Designing a minibinder against a DUF3016 domain

The surface our binder covers lies on a DUF3016 domain-containing protein from Acetobacteraceae. It has two main parts: an exposed strand whose backbone can pair with another strand, and a short helical stretch leading into an arginine-rich loop. Nothing here comes from an assay: the structures are computed, and so is the verdict on every swap.

Target sequence: MAVRLLRRMAPLAAAGLLLPSAPALAGVSVDFADPARFTDARLDGGGGARPDAPELLAIRRHLEALGARLPPGTALRVTVLDIDLAGRREPWRIDNPDLRVMTQATWPRIRLRYALVRPGGYPTDHPGHHPGEAPAVAEESVSDMAYLARARMARAGDRLWFEKAMLDDWFRQRFLR

Starting binder, 73 residues: QDFLDEVVNEYLKGLEPSVLTIIKARRKGDLVFLSVVVVDDDDDDDDSFLIYDLVYNLKTGEIKVLAVYQKNR

A model of the two together, with the target as the first chain:
Amino acid sequence: MAVRLLRRMAPLAAAGLLLPSAPALAGVSVDFADPARFTDARLDGGGGARPDAPELLAIRRHLEALGARLPPGTALRVTVLDIDLAGRREPWRIDNPDLRVMTQATWPRIRLRYALVRPGGYPTDHPGHHPGEAPAVAEESVSDMAYLARARMARAGDRLWFEKAMLDDWFRQRFLR
Amino acid sequence: QDFLDEVVNEYLKGLEPSVLTIIKARRKGDLVFLSVVVVDDDDDDDDSFLIYDLVYNLKTGEIKVLAVYQKNR
């Protein structure tokens, strides 16, 4: 009976466990540059965020999870430069001051700096990149002005649903075409 | 009334097992202004909900989202 052998795909898992820093250049890494200065990075409306803020952790985890969609050996390094979350806290509302209000004027924006390294060791954001050129580093403000058009797909239990959907679109458009 | 429930349920059908309740409906000409409370049926967070302020155009059949209100825990 070969039952032990199927459960013994562990040899590859064990080899993976023995690999120091295995896939060191694969996936997405995320840093936040001075998040205390971010425009609106706290759902409670406090502005900038501490480095351990749950909003930052959620964005980091989401971007890191997108790394599974990159080809093996591809690395994406992301530095978040600013966060302006969807909506605005409106504490002056008489009915429920705890609500975050999302309108056509409060679309999400995240400013990013990023560098992509594809298999073969050529950092590039386009196919015309020549060997020996400096690594391609891009900076852009990712935004979704029409974010309310997808609001029917939002989930009450996902507090950053709109930002995640925006980042999904950005990631697909830049790296997965 | 039943009509508006059908319109809202069709528009928001992409939501998984969520409970949808129209809490306000007001007609002005060809437009119906709706407020819809959405509570996630998974029950992980009883205090989490969304409120959709919608306008439904009776003439064109189109729905536009004017605002979404998010309750955070």

At the start, the binder's fourth strand pairs with the target's strand, Val68 with the target's Met102 and Gln70 with its Arg100. Tyr11, Leu12 and Leu15, on the binder's first helix, gather around the target's Arg152. From the binder's third strand, Leu50 rests on the target's Ala154 and Ala156, and Tyr52 hydrogen-bonds to the backbone of its Ala151. Each step is made on the best design so far and compared with it.

Step 1 is Y11F, and the design is predicted to bind more tightly. Phe11 lies against the target's Arg152 as the tyrosine did, and the binder's backbone now hydrogen-bonds to that arginine at Phe11 and Lys13. The binder's Asp40 also reaches the target's Arg155 and Ala156, while Leu12 eases away from Arg152. Removing the hydroxyl perhaps lets the helix settle better around the arginine. Y11F is carried forward.

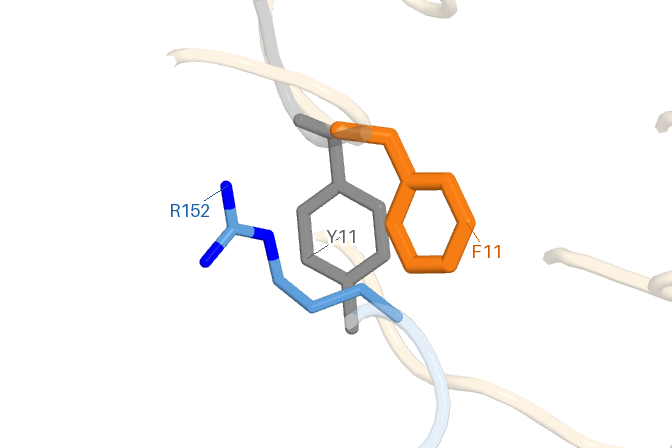
Y11F beside the target's Arg152, with the old side chain in gray, the new one in orange and target residues in blue. In every panel, a dashed line is a polar contact in that particular model; the text follows the consensus of the predictions, so the two can differ.

Step 2 makes the swap V68Y. The predicted effect is strongly negative. Tyr68 keeps the backbone pairing and side-chain contact with the target's Met102 and extends to its Ala154 and Phe162, but the helix loses its backbone hydrogen bonds to Arg152. The ring may be too bulky here, shifting the rest of the binder. Val68 stays.

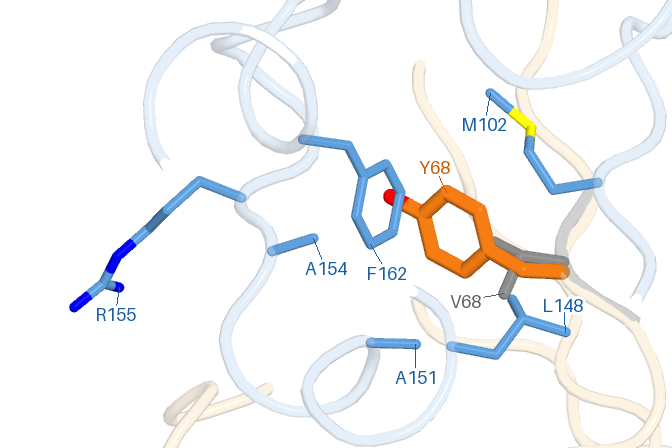
V68Y with the target's Met102, Ala154, Phe162 and nearby residues.

Step 3 combines L50E and V68L, and the result is predicted to bind more weakly. Glu50 gives up the leucine's contact with the target's Ala154 and Ala156, small nonpolar residues that offer little to a carboxylate. Leu68 stays on the target's Met102 and reaches Phe162, and the helix again loses its hydrogen bonds to Arg152. Either swap could be responsible, and neither is kept.

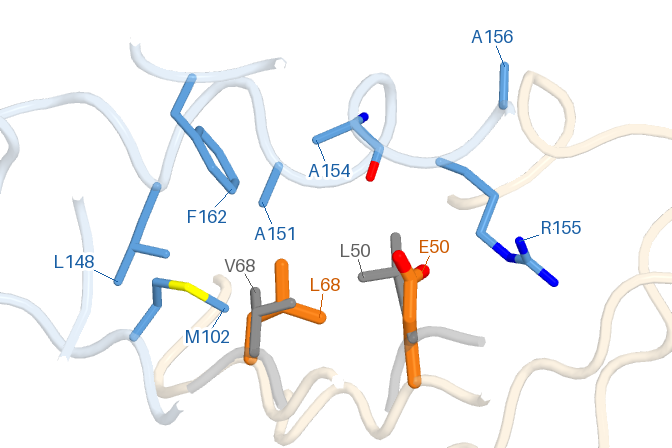
V68L and L50E with target residues including Met102, Ala154, Ala156 and Phe162.

In step 4, L12A and V68A give a design that is far less likely to bind, by the model. Leu12 only grazed the target's Arg152, and Ala12 has no lasting contact. Ala68 still pairs with and touches the target's Met102, but fills less space and suits a strand less well than valine. The helix loses its hydrogen bonds to Arg152, and a new salt bridge from the binder's Glu16 to the target's Arg155 does not compensate. Both swaps are dropped, their separate effects unknown.

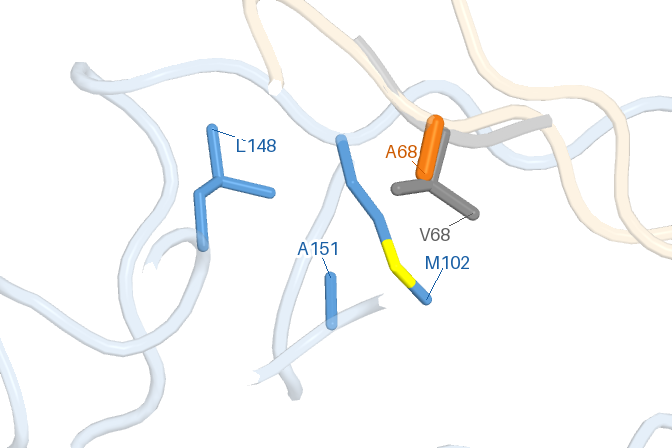
V68A with the target's Met102, Leu148 and Ala151.

Step 5 pairs F49T with K71R, which together are predicted to be neutral. The binder's loop residue Phe49 rested on the target's Leu99, whereas Thr49 just brushes Ala156. On the fourth strand, Arg71 lacks the backbone hydrogen bond that Lys71 made to the target's Arg159. Neither contact seems essential. As after any neutral step, the best design so far stays unchanged.

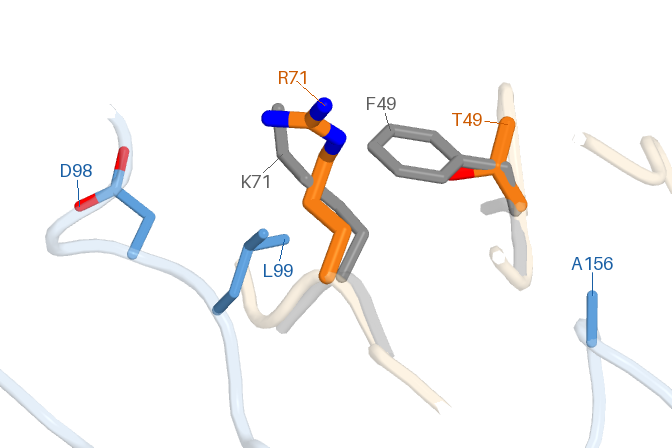
K71R and F49T with the target's Asp98, Leu99 and Ala156.

Step 6 is D40S, and the design is predicted to bind about as tightly as before. In a binder loop, Asp40 formed a salt bridge with the target's Arg155 and a hydrogen bond to the backbone of Ala156. Ser40 merely touches Ala156. Salt bridges on a surface often contribute little because water competes for both charges, which may apply here.

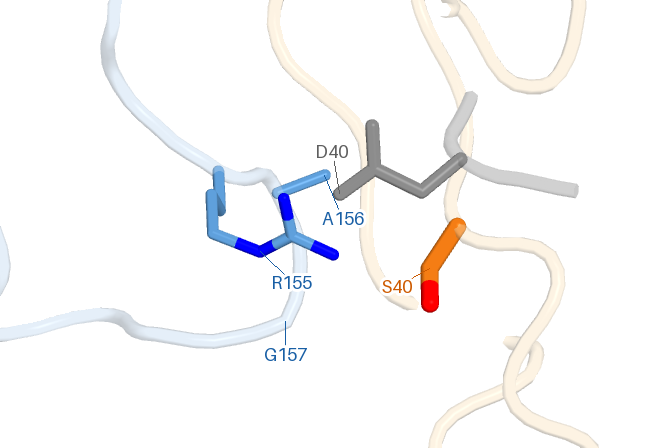
D40S with the target's Arg155, Ala156 and Gly157.

Step 7 introduces L15A and K64D, with no clear predicted effect. Leu15 lay against the target's Arg152 and Met153, which the shorter alanine hardly reaches. On the fourth strand, Asp64 loses the lysine's faint contact with the target's Gln104. The leucine's nonpolar bulk apparently adds little at this spot.

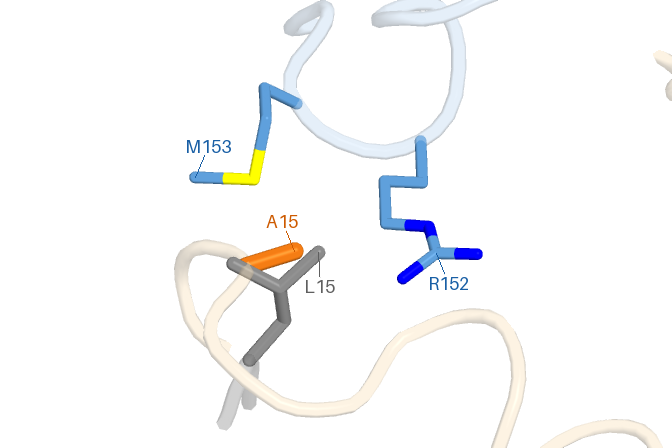
L15A with the target's Arg152 and Met153.

For step 8 the swaps are Y52F and V68R, and the predicted effect is negative. Phe52 still sits on the target's Ala151 and Arg152 but has no hydroxyl for the hydrogen bond to the Ala151 backbone. Arg68 keeps the pairing with the target's Met102, reaches Phe162 and hydrogen-bonds to the backbone of Ala154. Meanwhile the binder's Leu50 leaves Ala154 and its Gln70 leaves Met102. The lost hydroxyl, crowding by the arginine, or both could explain the result. Neither swap is kept.

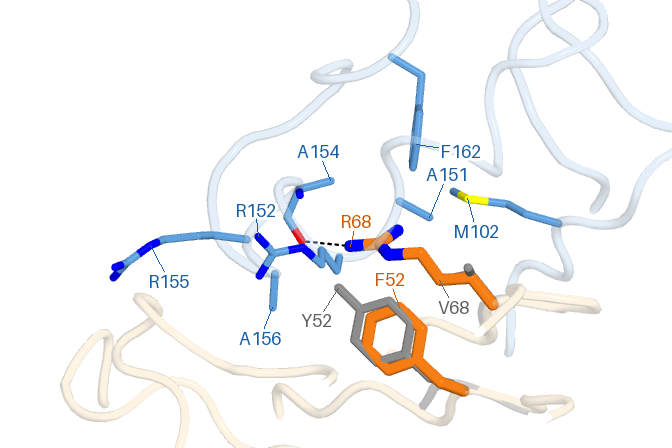
V68R and Y52F with target residues including Met102, Ala151, Arg152, Ala154 and Phe162.

Step 9 tries F49R alone, and it is predicted to be neutral. Like the threonine before it, Arg49 leaves the target's Leu99 and only skims Ala156. When aromatic, small polar and charged side chains all fare alike, we can infer that the position carries little of the interface.

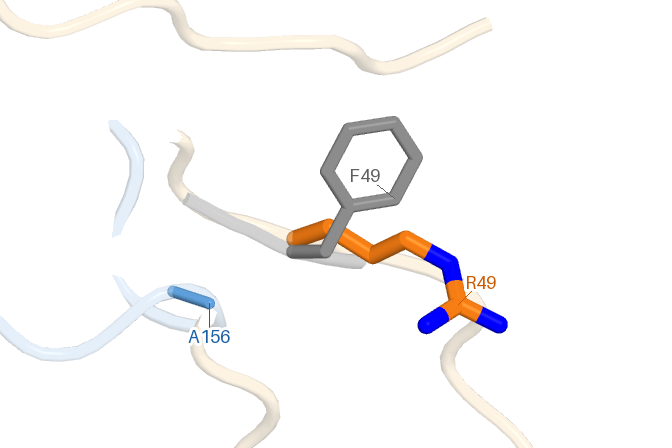
F49R near the target's Ala156, with the old binder laid onto the new pose.

Step 10 brings D40W and Y69W. By the model, the design is about as likely to bind as before. Trp40 trades the salt bridge for simple contact with the target's Arg155 and a hydrogen bond to the Ala154 backbone. On the fourth strand, Trp69 covers the target's Leu99 and Val101, as the tyrosine did, and adds Arg93. The helix's backbone hydrogen bonds to Arg152 vanish here too, so their loss alone probably does not explain the earlier setbacks.

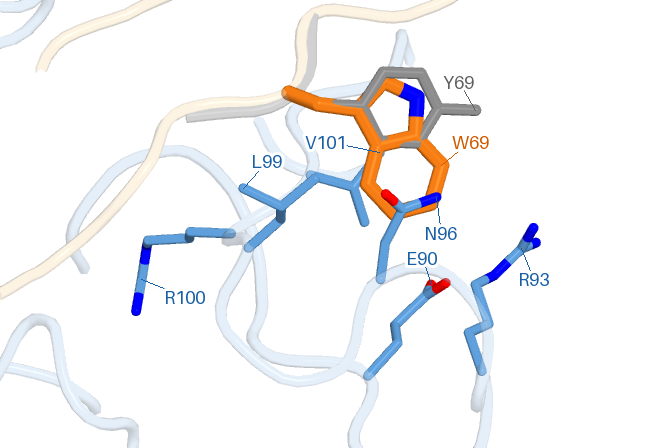
Y69W with target residues including Arg93, Leu99 and Val101.

Step 11 makes L12F and L15N, a pair predicted to be beneficial. Phe12 lies against the target's Arg152, which the leucine only grazed, and an aromatic face is a good partner for an arginine. Asn15 replaces nonpolar contact with hydrogen bonds to the target's backbone at Arg152 and Ala154, and it also bonds to Arg155 through both its side chain and its backbone. An amide can donate and accept, which suits the exposed polar groups where the target's helix ends. Elsewhere, the binder's Asn72 pairs with the backbone of the target's Asp98, while Lys13 loses its bond to Arg152. We cannot divide the credit, and both swaps join Y11F in the best design so far.

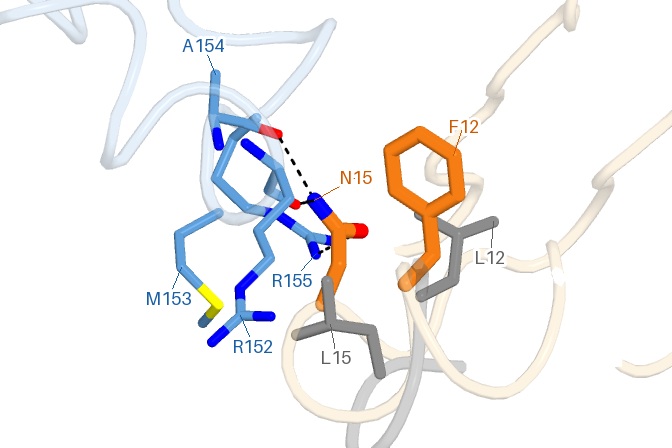
L15N and L12F with the target's Arg152, Met153, Ala154 and Arg155.

Step 12 applies D40S and F49Y, and the predicted effect is negligible. Ser40 keeps a hydrogen bond to the backbone of the target's Ala156 but loses the salt bridge to Arg155 and the bond to Gly157. Residue 49 now only brushes Ala156, whether phenylalanine or tyrosine. A new salt bridge from the binder's Asp45 to the target's Arg159 suggests that this acidic loop has alternative ways to meet the arginines.

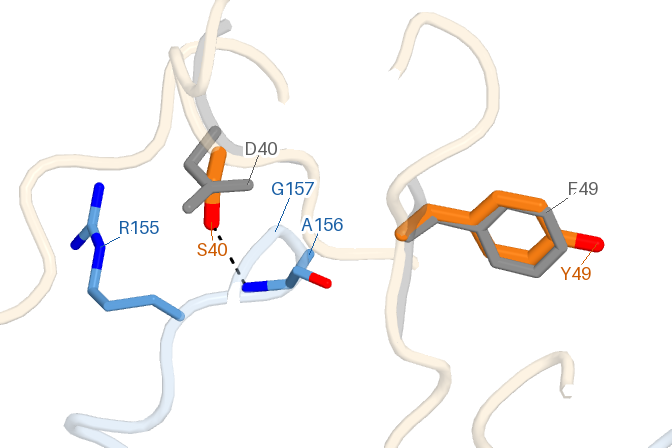
D40S and F49Y with the target's Arg155, Ala156 and Gly157.

In step 13, P17G and V65T are predicted to be neutral. The binder's Pro17 had no regular partner, while the more flexible Gly17 makes a backbone hydrogen bond to the target's Arg155. However, the binder's Asn15 loses its backbone bond to that arginine, and Asp42 its salt bridge. On the fourth strand, Thr65 gives up the valine's contact with the target's Ala151 and just grazes Leu148. Gains and losses may cancel.

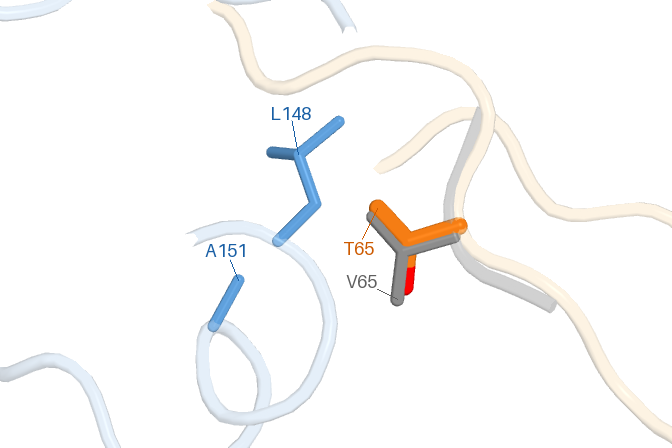
V65T with the target's Leu148 and Ala151.

Step 14 combines E16K and V37L, and the design is predicted to bind neither more tightly nor more weakly. The binder's loop residue 16 is at the fringe of the target's Arg155 with either charge. Residue 37, on the binder's second strand, has no persistent target contact before or after, so there is little at the interface to change.

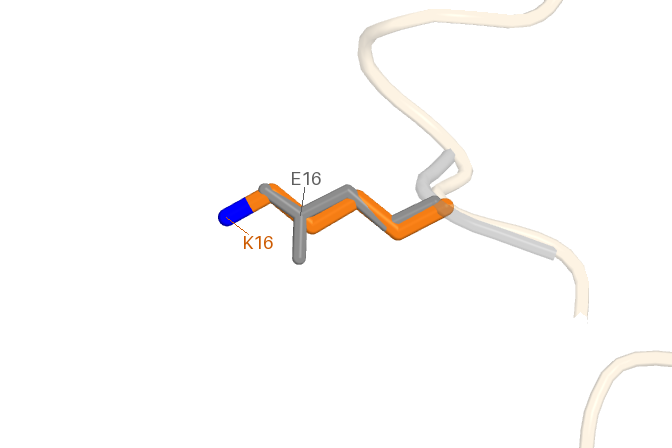
E16K, with no target residue close enough to be drawn.

Step 15 is Y69L, which leaves the design about as likely to bind, by the model. Leu69 keeps contact with the target's Leu99 but not Val101, and the binder's Asn72 no longer pairs with the target's Asp98. Tyrosine, tryptophan and leucine all seem acceptable here, suggesting that this nonpolar patch does not demand an exact shape.

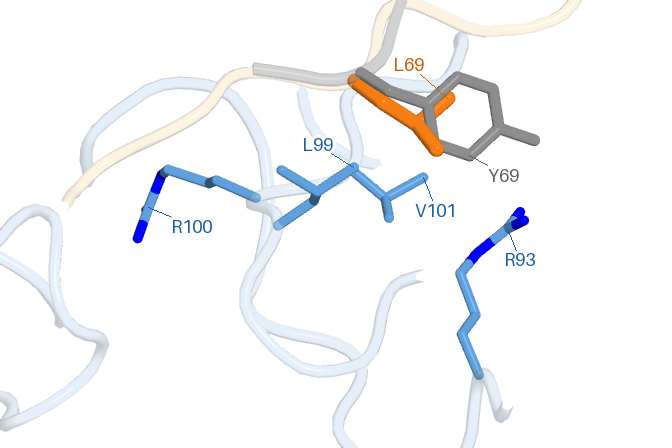
Y69L with the target's Arg93, Leu99, Arg100 and Val101.

With D43L and V68Q, step 16 is predicted to be deleterious. The binder's Leu43 rests on the target's Gly157, which the aspartate scarcely reached. Gln68 keeps the pairing with the target's Met102 and extends to Phe162, but the binder's Gln70 loses its hold on Arg159 and Asp40 its bond to Gly157. Both swaps are dropped. This step cannot separate them, though every design that replaces Val68, whether with something larger or smaller, has fared worse.

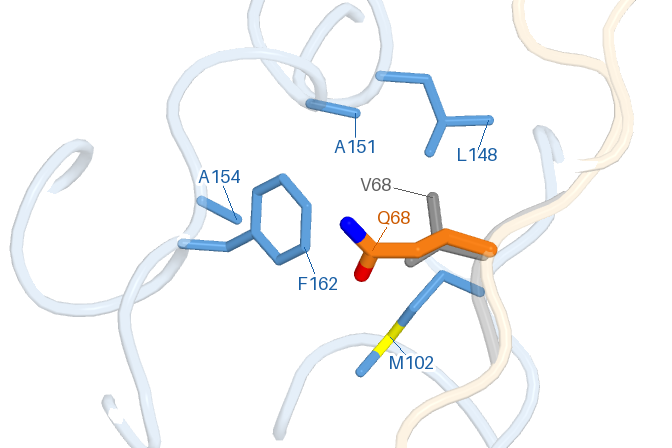
V68Q with target residues including Met102, Ala154 and Phe162.

Step 17 makes E16K by itself, and the predicted effect is neutral. Lysine, like glutamate, has only glancing contact with the target's Arg155. Even reversing the charge makes no clear difference, probably because the side chain is mostly in solvent.

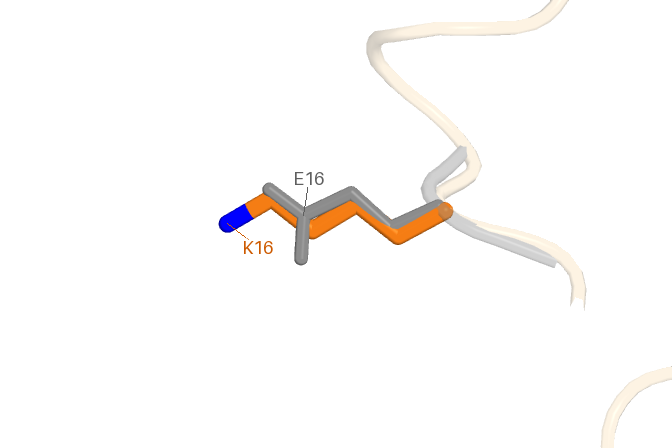
The single swap E16K, with no target residue near enough to be shown.

The best design overall comes from step 11 and carries Y11F, L12F and L15N. It is predicted to bind much more tightly than the start, and the model is confident of its interface.

Final sequence: QDFLDEVVNEFFKGNEPSVLTIIKARRKGDLVFLSVVVVDDDDDDDDSFLIYDLVYNLKTGEIKVLAVYQKNR

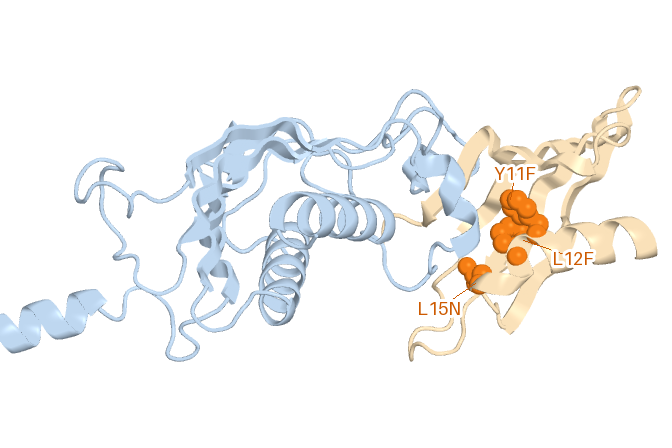
The whole final complex, with the target in pale blue, the binder in pale orange and the side chains that differ from the start as orange spheres.

What does this target want from a binder? The predictions favor a helix that sets aromatic rings against the target's Arg152, with phenylalanine at binder positions 11 and 12, and a small amide at 15 to hydrogen-bond along the target's Arg152 to Arg155. Of these swaps, only Y11F is supported on its own. They also favor a strand paired with the target's Arg100 and Met102 through Gln70 and Val68. Compact, branched valine appears to fit position 68 best, and reaching farther toward the target's Phe162 never brings a predicted gain.

The binder's Leu50, on the target's alanines, and Tyr52, with its hydroxyl on the Ala151 backbone, are worth keeping, although each is changed only alongside Val68. Position 69 accepts several large hydrophobic side chains, and positions 16, 40 and 49 are tolerant. The predictions argue against replacing Val68, especially with a bulky ring, and against assuming that an added contact or salt bridge makes a better design.